Designing a helical minibinder against a Mesorhizobium carbohydrate-binding protein

The target is a carbohydrate-binding family V/XII protein from an unclassified Mesorhizobium, possibly just one domain of it.

Target sequence: MADMHAQLAWLSERCGALEACVKELQERPVAQYRGVWANEETYKRGDMTTFGGSTWHCELDSSRGVRPGDGIGWRLMVKKGRDGRDAR

The binder is an 89-residue helical minibinder, starting from this sequence: SIQRLRVQDLIDAAKSLLQAARDGDEDKKRRYERRLIRAHNLAMRALKAMPGAREFFIQFYNRFSKAINKGKYDRAERLIRKAERRARQ

This is the structural model for those sequences.
Amino acid sequence: MADMHAQLAWLSERCGALEACVKELQERPVAQYRGVWANEETYKRGDMTTFGGSTWHCELDSSRGVRPGDGIGWRLMVKKGRDGRDAR
Amino acid sequence: SIQRLRVQDLIDAAKSLLQAARDGDEDKKRRYERRLIRAHNLAMRALKAMPGAREFFIQFYNRFSKAINKGKYDRAERLIRKAERRARQ
């Protein structure tokens, strides 16, 4: 009887963890090239822009008015190696 | 509340980044920049249902971020004070 309650508790915790994982994957931003950075555009995490001849990756969930290289939240993309590319 | 926790984490990260920038400690500055980014993203998620507060902290982040990069540390500190007052509301 105690083993059955432990199994239910374990399954409940596992289901909760899986639900959290699924939610995180579903909320993961899709990498998208948005063209040349523009001051009035709102960018989200995973967006890529060109600015100053370089390609930049947005790390903020919502970015507006912050020029790549000027503020915190744009990461210069690594041209070599695939580890610097957006996650898929 | 989770909203208050996430906003406080954002403000704390900003304070730590400002101090590292004033000290000229580039290793701490990089660490607190990463923490600031994470804290901002979590706060924005937590504030989804509070659009007025959410917009305030977006503007705070933008202005604070620019002030740090321009070395305007007194302005960055004033921005933190304003954010602290808003967080108490």
């Amino acid at each position: 009887m105690a083993d059955m309650h432990a199994q239910l508790a374990w399954l409940s915790e596992r289901c909760g963890a899986l639900e959290a994982c699924v939610k995180e994957l579903q909320e993961r931003p899709v990498a998208q090239y948005r063209g040349v950075w523009a001051n009035e555009e709102t960018y989200k995490r995973g967006d890529m822009t060109t600015f100053g001849g370089s390609t930049w990756h947005c790390e903020l969930d919502s970015s507006r008015g912050v020029r790549p290289g000027d503020g915190i939240g744009w990461r210069l993309m690594v041209k070599k190696g695939r580890d610097g590319r957006d996650a898929r | 509340s989770i909203q208050r926790l996430r906003v406080q984490d954002l403000i704390d990260a900003a304070k730590s980044l400002l101090q590292a920038a004033r000290d000229g400690d580039e290793d701490k500055k990089r660490r607190y920049e990463r923490r600031l980014i994470r804290a901002h993203n979590l706060a924005m998620r937590a504030l989804k249902a509070m659009p007025g507060a959410r917009e305030f902290f977006i503007q705070f982040y933008n202005r604070f971020s620019k002030a740090i990069n321009k070395g305007k540390y007194d302005r960055a500190e004033r921005l933190i004070r304003k954010a602290e007052r808003r967080a108490r509301q």

The site of interest lies in the target's loops, from Glu59 to Gly73, where charged, hydrophobic and small residues mix. Every structure and outcome here is computed, and none is measured. Each mutant is made from the parent, meaning the best design so far, and compared with it. Substitutions always refer to the binder.

Mutant 1. E33D/S65N shortens an acidic side chain on helix 2 and enlarges a polar one on helix 3. The starting design has no reliable placement on the target, so neither old residue has known contacts. The predicted effect on binding is a reduction. The mutant has no dependable pose either, leaving no contacts to explain the result.

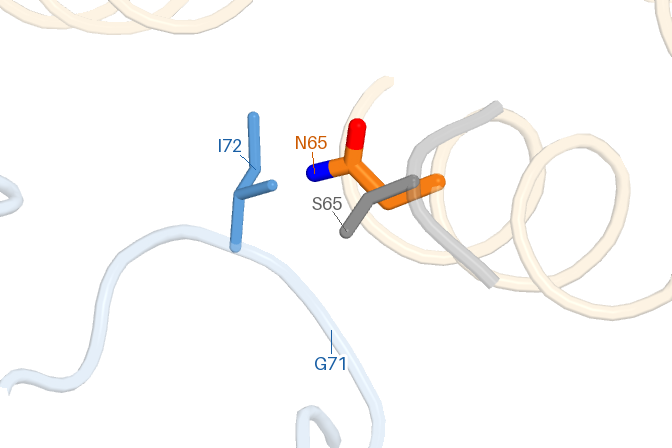
S65N is shown near target Gly71 and Ile72, with the old side chain gray, the new one orange and target residues blue, as in all the close-ups. Dashes in these pictures mark polar contacts in a single prediction; the discussion ignores those that don't recur across predictions.

Mutant 2. L17F/I37F puts aromatic rings in place of aliphatic side chains on helices 1 and 2, neither with established contacts. When the pair is introduced into the parent, modelled binding is weakened. The placement stays uncertain, and the loss cannot be assigned to either ring.

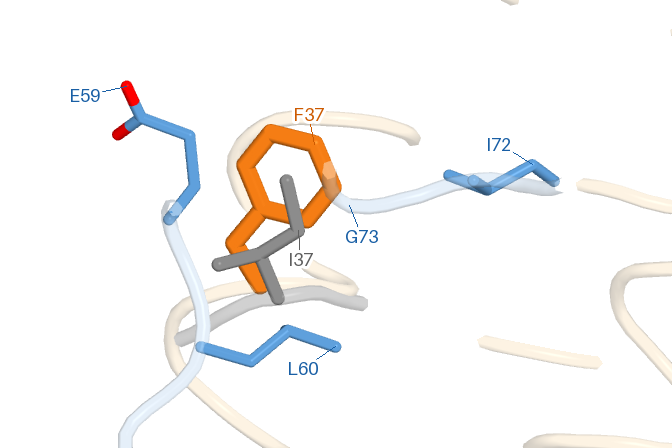
I37F is shown with target Glu59, Leu60, Ile72 and Gly73, with the old binder laid onto the new pose.

Mutant 3. I37R exchanges the same isoleucine, its partners still unknown, for a long, positively charged residue. In silico, affinity declines relative to the parent. With neither design convincingly docked, the structures offer no reason.

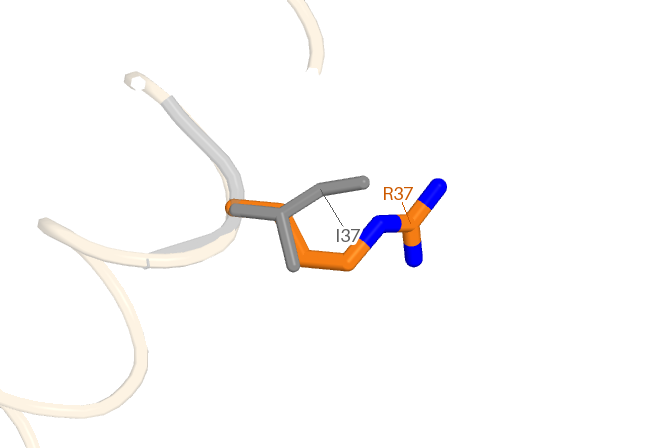
I37R is shown with the old binder laid onto the new pose and no target residue close enough to draw.

Mutant 4. E33L/Y61V removes a charge from helix 2 and an aromatic ring from helix 3, again without trustworthy contacts for either. For this mutant, predicted affinity declines. No clear binding mode emerges, so the cause is unresolved and the starting design remains the parent.

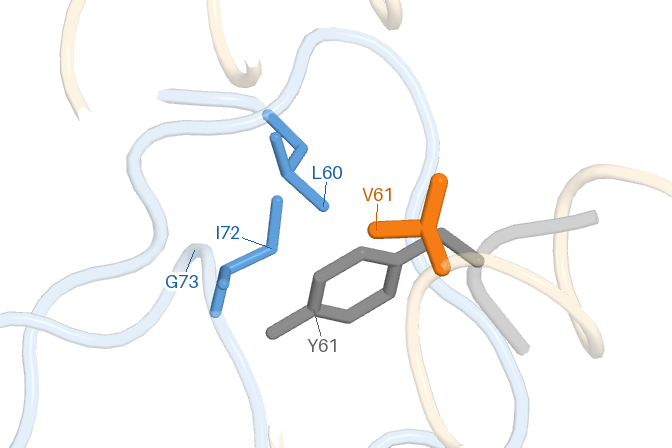
Y61V is shown with target Leu60, Ile72 and Gly73.

Mutant 5. I58F replaces a branched side chain on helix 3, which has no assignable partners, with a flat ring. Computed binding surpasses that of the parent, and the binder now adopts a well-defined pose. Phe58 lies against target Ser62, Ser63 and Arg64. A ring offers a broad face to backbone and to the carbon portions of polar side chains, which probably helps seat the helix on this loop. I58F is carried forward.

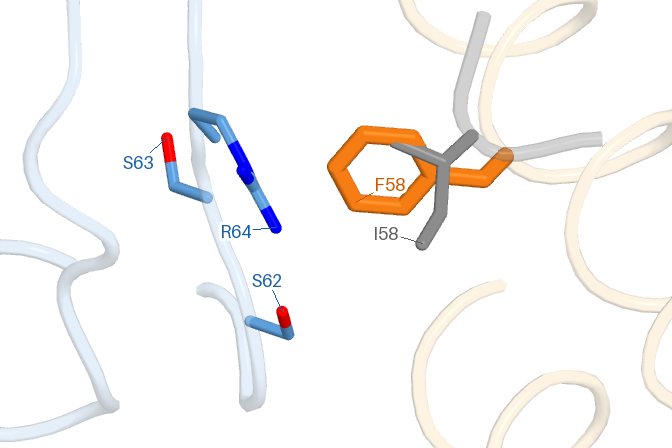
I58F is shown with target Ser62, Ser63 and Arg64.

Mutant 6. N69F alters a helix 3 asparagine that hydrogen-bonds to the backbone of target Asp70 and rests on Asp70 and Gly71. Its effect on modelled binding is a reduction. The ring covers target Gly69, Asp70 and Gly71, but the hydrogen bond disappears, and binder Ser65 loses its packing on Gly71. Glycine-rich loops leave backbone polar groups accessible, and covering them without supplying a partner is probably a poor trade.

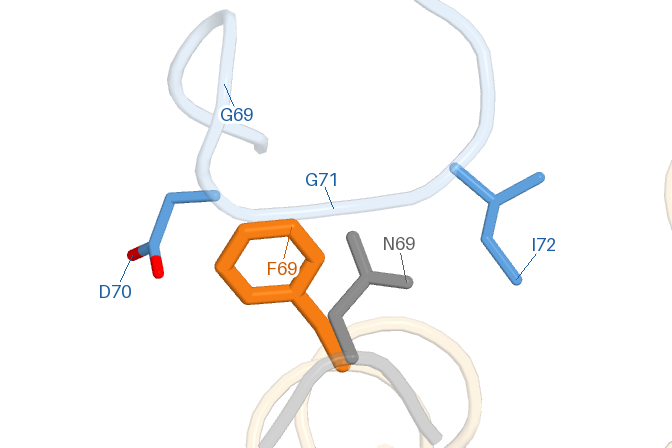
N69F is shown with target Gly69, Asp70, Gly71 and Ile72.

Mutant 7. I37M changes an isoleucine that, in the parent's pose, nestles against target Glu59, Leu60, Ile72 and Gly73. With methionine introduced, predicted binding is weakened. The new side chain keeps Leu60 and Ile72 but gives up Glu59 and Gly73. Hydrophobicity alone seems insufficient: the compact, branched isoleucine likely fits this patch better than a flexible, unbranched chain.

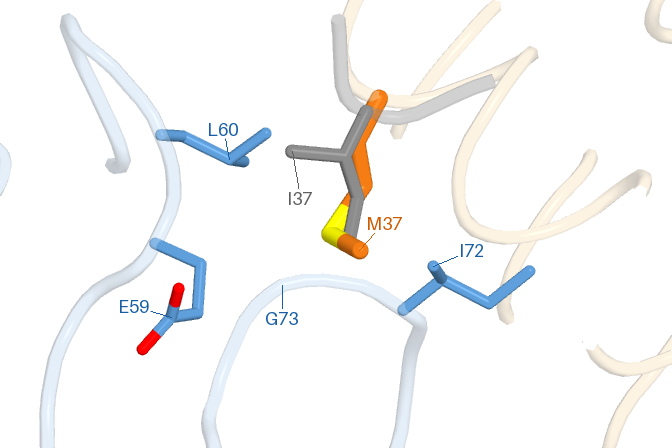
I37M is shown with target Glu59, Leu60, Ile72 and Gly73.

Mutant 8. E33D/N41Y changes two helix 2 residues. Binder Glu33 leans on target Ile72, while binder Asn41 hydrogen-bonds to the backbone of target Glu59 and Asp61 and packs against Leu60 and Asp61. In silico, affinity falls far below the parent's, and the pose becomes unreliable. Tyrosine may be too large to reproduce asparagine's close backbone bonding, though the shortened residue 33 could also contribute.

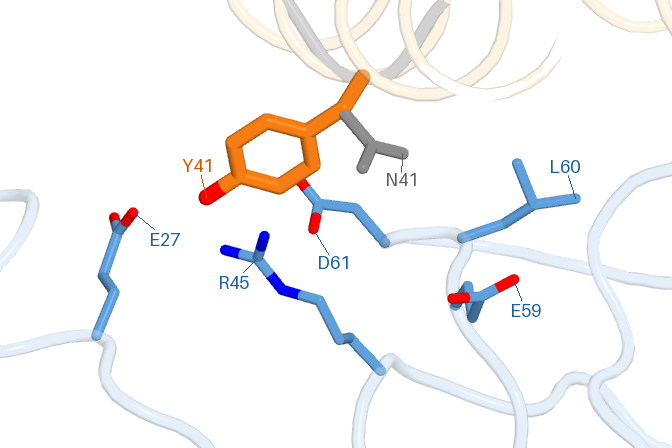
N41Y is shown with target Glu59, Leu60, Asp61 and nearby residues, with the mutant laid onto the parent's pose.

Mutant 9. N41M changes that backbone-bonding asparagine alone. For this mutant, computed affinity declines, and the binder again lacks a dependable placement. Methionine can pack but cannot replace the amide's hydrogen bonding, which suggests that polar contact with the backbone around target Asp61 helps hold the pose.

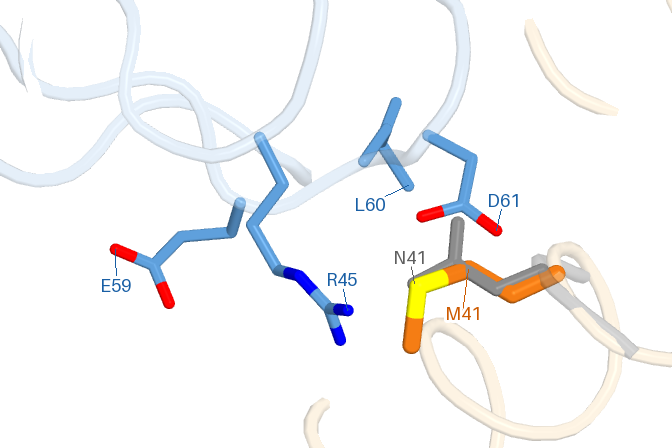
N41M is shown with target Arg45, Glu59, Leu60 and Asp61.

Mutant 10. S65N, now on its own, enlarges a serine that sits against target Gly71 and Ile72 and hydrogen-bonds to the Ile72 backbone. Predicted binding trails that of the parent, and no reliable pose remains. Asparagine can also form hydrogen bonds, so size or geometry is the likelier problem where helix 3 runs so close to the loop.

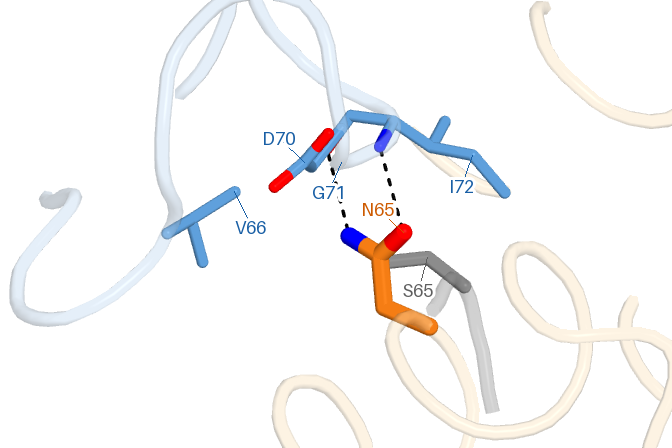
S65N is shown with target Val66, Asp70, Gly71 and Ile72.

Mutant 11. I37R returns, this time in a parent whose Ile37 is seen touching target Leu60, Ile72 and their neighbours. The effect on modelled binding is a large reduction, with loss of the defined pose. Target Glu59 might look like a partner for arginine, but pushing a long, charged group between hydrophobic side chains probably costs more than any such pairing could repay.

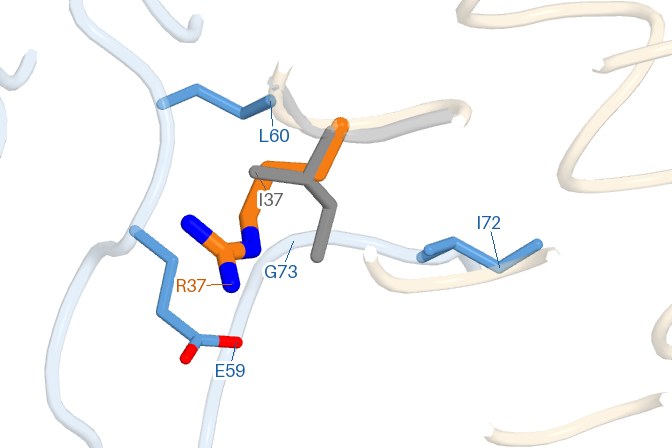
I37R is shown with target Glu59, Leu60, Ile72 and Gly73, with the mutant laid onto the parent's pose.

Mutant 12. L36I/N41S alters a leucine that only grazes target Ile72, along with the asparagine bonded to the backbone of target Glu59 and Asp61. When both are introduced, predicted binding is left essentially unchanged. Binder Ile36 remains marginal. Ser41 loses Glu59 and Leu60, but keeps its packing and backbone bond at Asp61 and gains a hydrogen bond to target Arg45. Together with the tyrosine and methionine results, this suggests that position 41 suits a small hydrogen-bonding residue. The parent is retained.

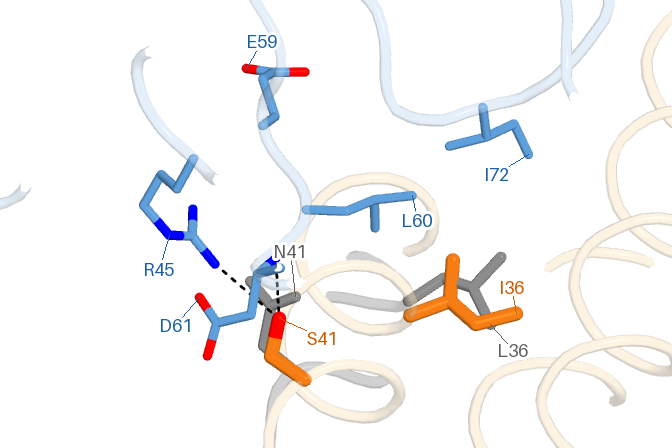
L36I/N41S is shown with target Arg45, Glu59, Leu60, Asp61 and Ile72.

Mutant 13. N69G removes the side chain that packs on target Asp70 and Gly71 and bonds to the Asp70 backbone. In silico, affinity declines relative to the parent. The glycine merely brushes Asp70, and binder Ser65 again loses its packing on target Gly71. Phenylalanine and glycine differ greatly in size yet share these losses, pointing to the missing hydrogen bond as a common cause. Glycine may also loosen the helix.

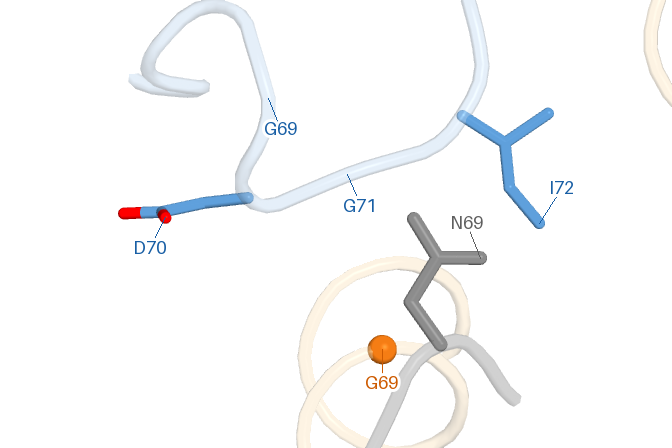
N69G is shown with target Gly69, Asp70, Gly71 and Ile72.

Mutant 14. E33I/R45N replaces the glutamate resting on target Ile72 and an arginine with mixed surroundings: binder Arg45 forms a salt bridge with target Asp61 but also lies near the like-charged target Arg45. For this mutant, computed affinity declines. Ile33 still touches Ile72, whereas Asn45 has no persistent partner. The lost salt bridge plausibly outweighs any relief from repulsion, although neither substitution is tested alone.

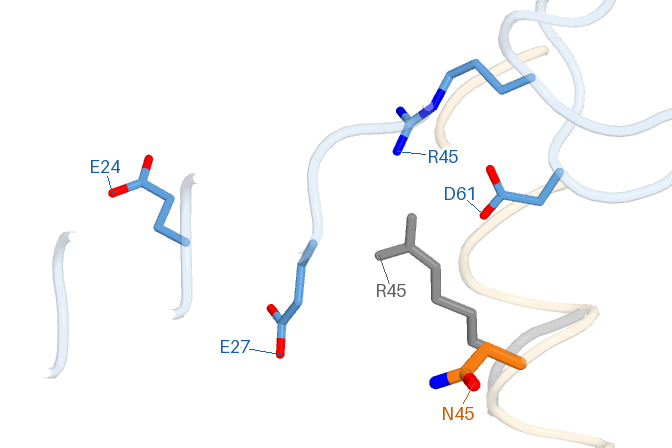
R45N is shown with target Glu24, Glu27, Arg45 and Asp61.

Mutant 15. I37L/F58M changes the isoleucine lying between target Leu60 and Ile72 and the ring covering target Ser62, Ser63 and Arg64. Modelled binding trails the parent's by a wide margin, and the placement becomes uncertain. Both replacements are hydrophobic, so altered shape is the likely cause. Leucine branches at a different carbon and methionine has no flat face, but their separate costs are unknown.

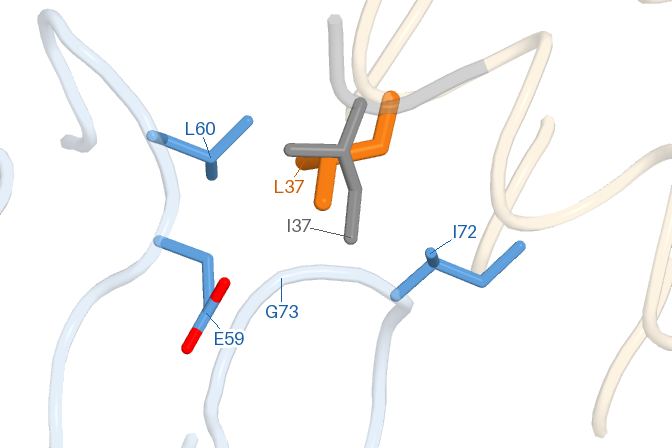
I37L is shown with target Glu59, Leu60, Ile72 and Gly73.

Mutant 16. K66V/N69R changes a helix 3 lysine that only skims target Gly65, Asp70 and Gly71, plus the asparagine bonded to the Asp70 backbone. The predicted effect on binding is a large improvement. Binder Val66 makes glancing contact with target Val66, Asp70 and Gly71. Binder Arg69 lies along target Asp70, Gly71 and Ile72 and hydrogen-bonds to the Gly71 backbone. Unlike phenylalanine or glycine, arginine keeps a backbone bond, and it reaches further than asparagine. That may explain the gain, but valine's share cannot be separated. Both are carried forward.

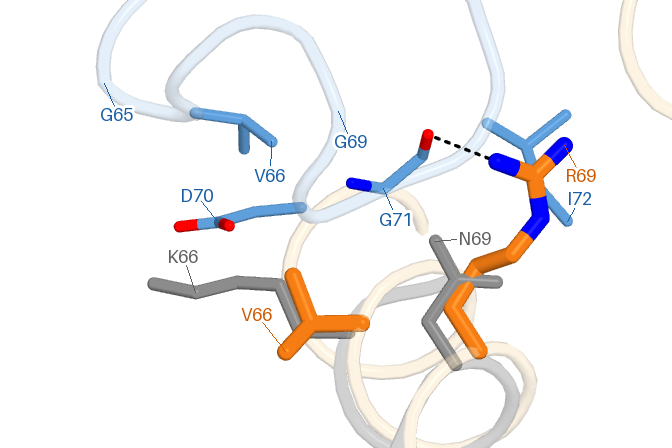
K66V/N69R is shown with target Gly65, Val66, Gly69, Asp70, Gly71 and Ile72.

Mutant 17. L5R/H40E changes a helix 1 leucine with no lasting target contact and a helix 2 histidine at the fringe of target Leu60 and Ser62. When the pair is introduced into the parent, predicted binding is improved. Binder Arg5 makes no steady contact either. Glu40 packs against target Leu60, presumably through its methylene groups, while binder Ile37 loses that contact. This exchange does not clearly explain the gain, and neither substitution can be credited alone. Both are kept.

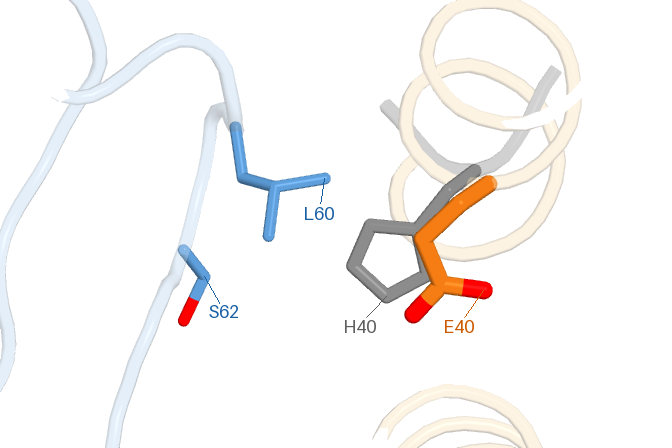
H40E is shown with target Leu60 and Ser62.

The best design is mutant 17, carrying L5R/H40E/I58F/K66V/N69R. It has a confidently modelled interface and is predicted to bind far better than the starting design.

Final sequence: SIQRRRVQDLIDAAKSLLQAARDGDEDKKRRYERRLIRAENLAMRALKAMPGAREFFFQFYNRFSVAIRKGKYDRAERLIRKAERRARQ

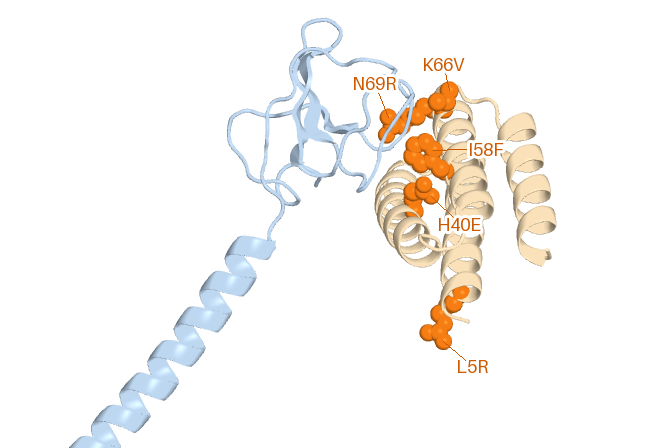
The final complex is shown with the target pale blue, the binder pale orange and the side chains that differ from the start as orange spheres.

For this target, the predictions favor two helices that combine well-fitted packing with hydrogen bonds to the loop backbone. On binder helix 2, they favor isoleucine at 37, against target Glu59, Ile72 and Gly73, and a small hydrogen-bonding residue at 41, either asparagine or apparently serine, facing the Asp61 backbone. Binder Arg45 supplies a salt bridge to target Asp61, while Glu33 and Glu40 rest on target Ile72 and Leu60 respectively.

On helix 3, they favor phenylalanine at 58 over target Ser62 to Arg64, a small serine at 65 bonding to the Ile72 backbone, and a hydrogen-bond donor at 69, best seen as arginine paired with valine at 66. That valine packs on target Val66 in the final model. Other contacts appear there without being tested individually: binder Glu55 pairs with target Arg64, Asn62 bonds to the Arg64 backbone, Tyr61 packs on Leu60 and Ile72 and bonds to the latter's backbone, and Ile68 also touches Ile72.

The predictions disfavor charge or a different hydrophobic shape at binder position 37, bulky residues at 41, enlarging Ser65 to asparagine, and residues at 69 that cannot hydrogen-bond through a side chain. On the evidence of paired substitutions, giving up Arg45 or Phe58 also looks costly.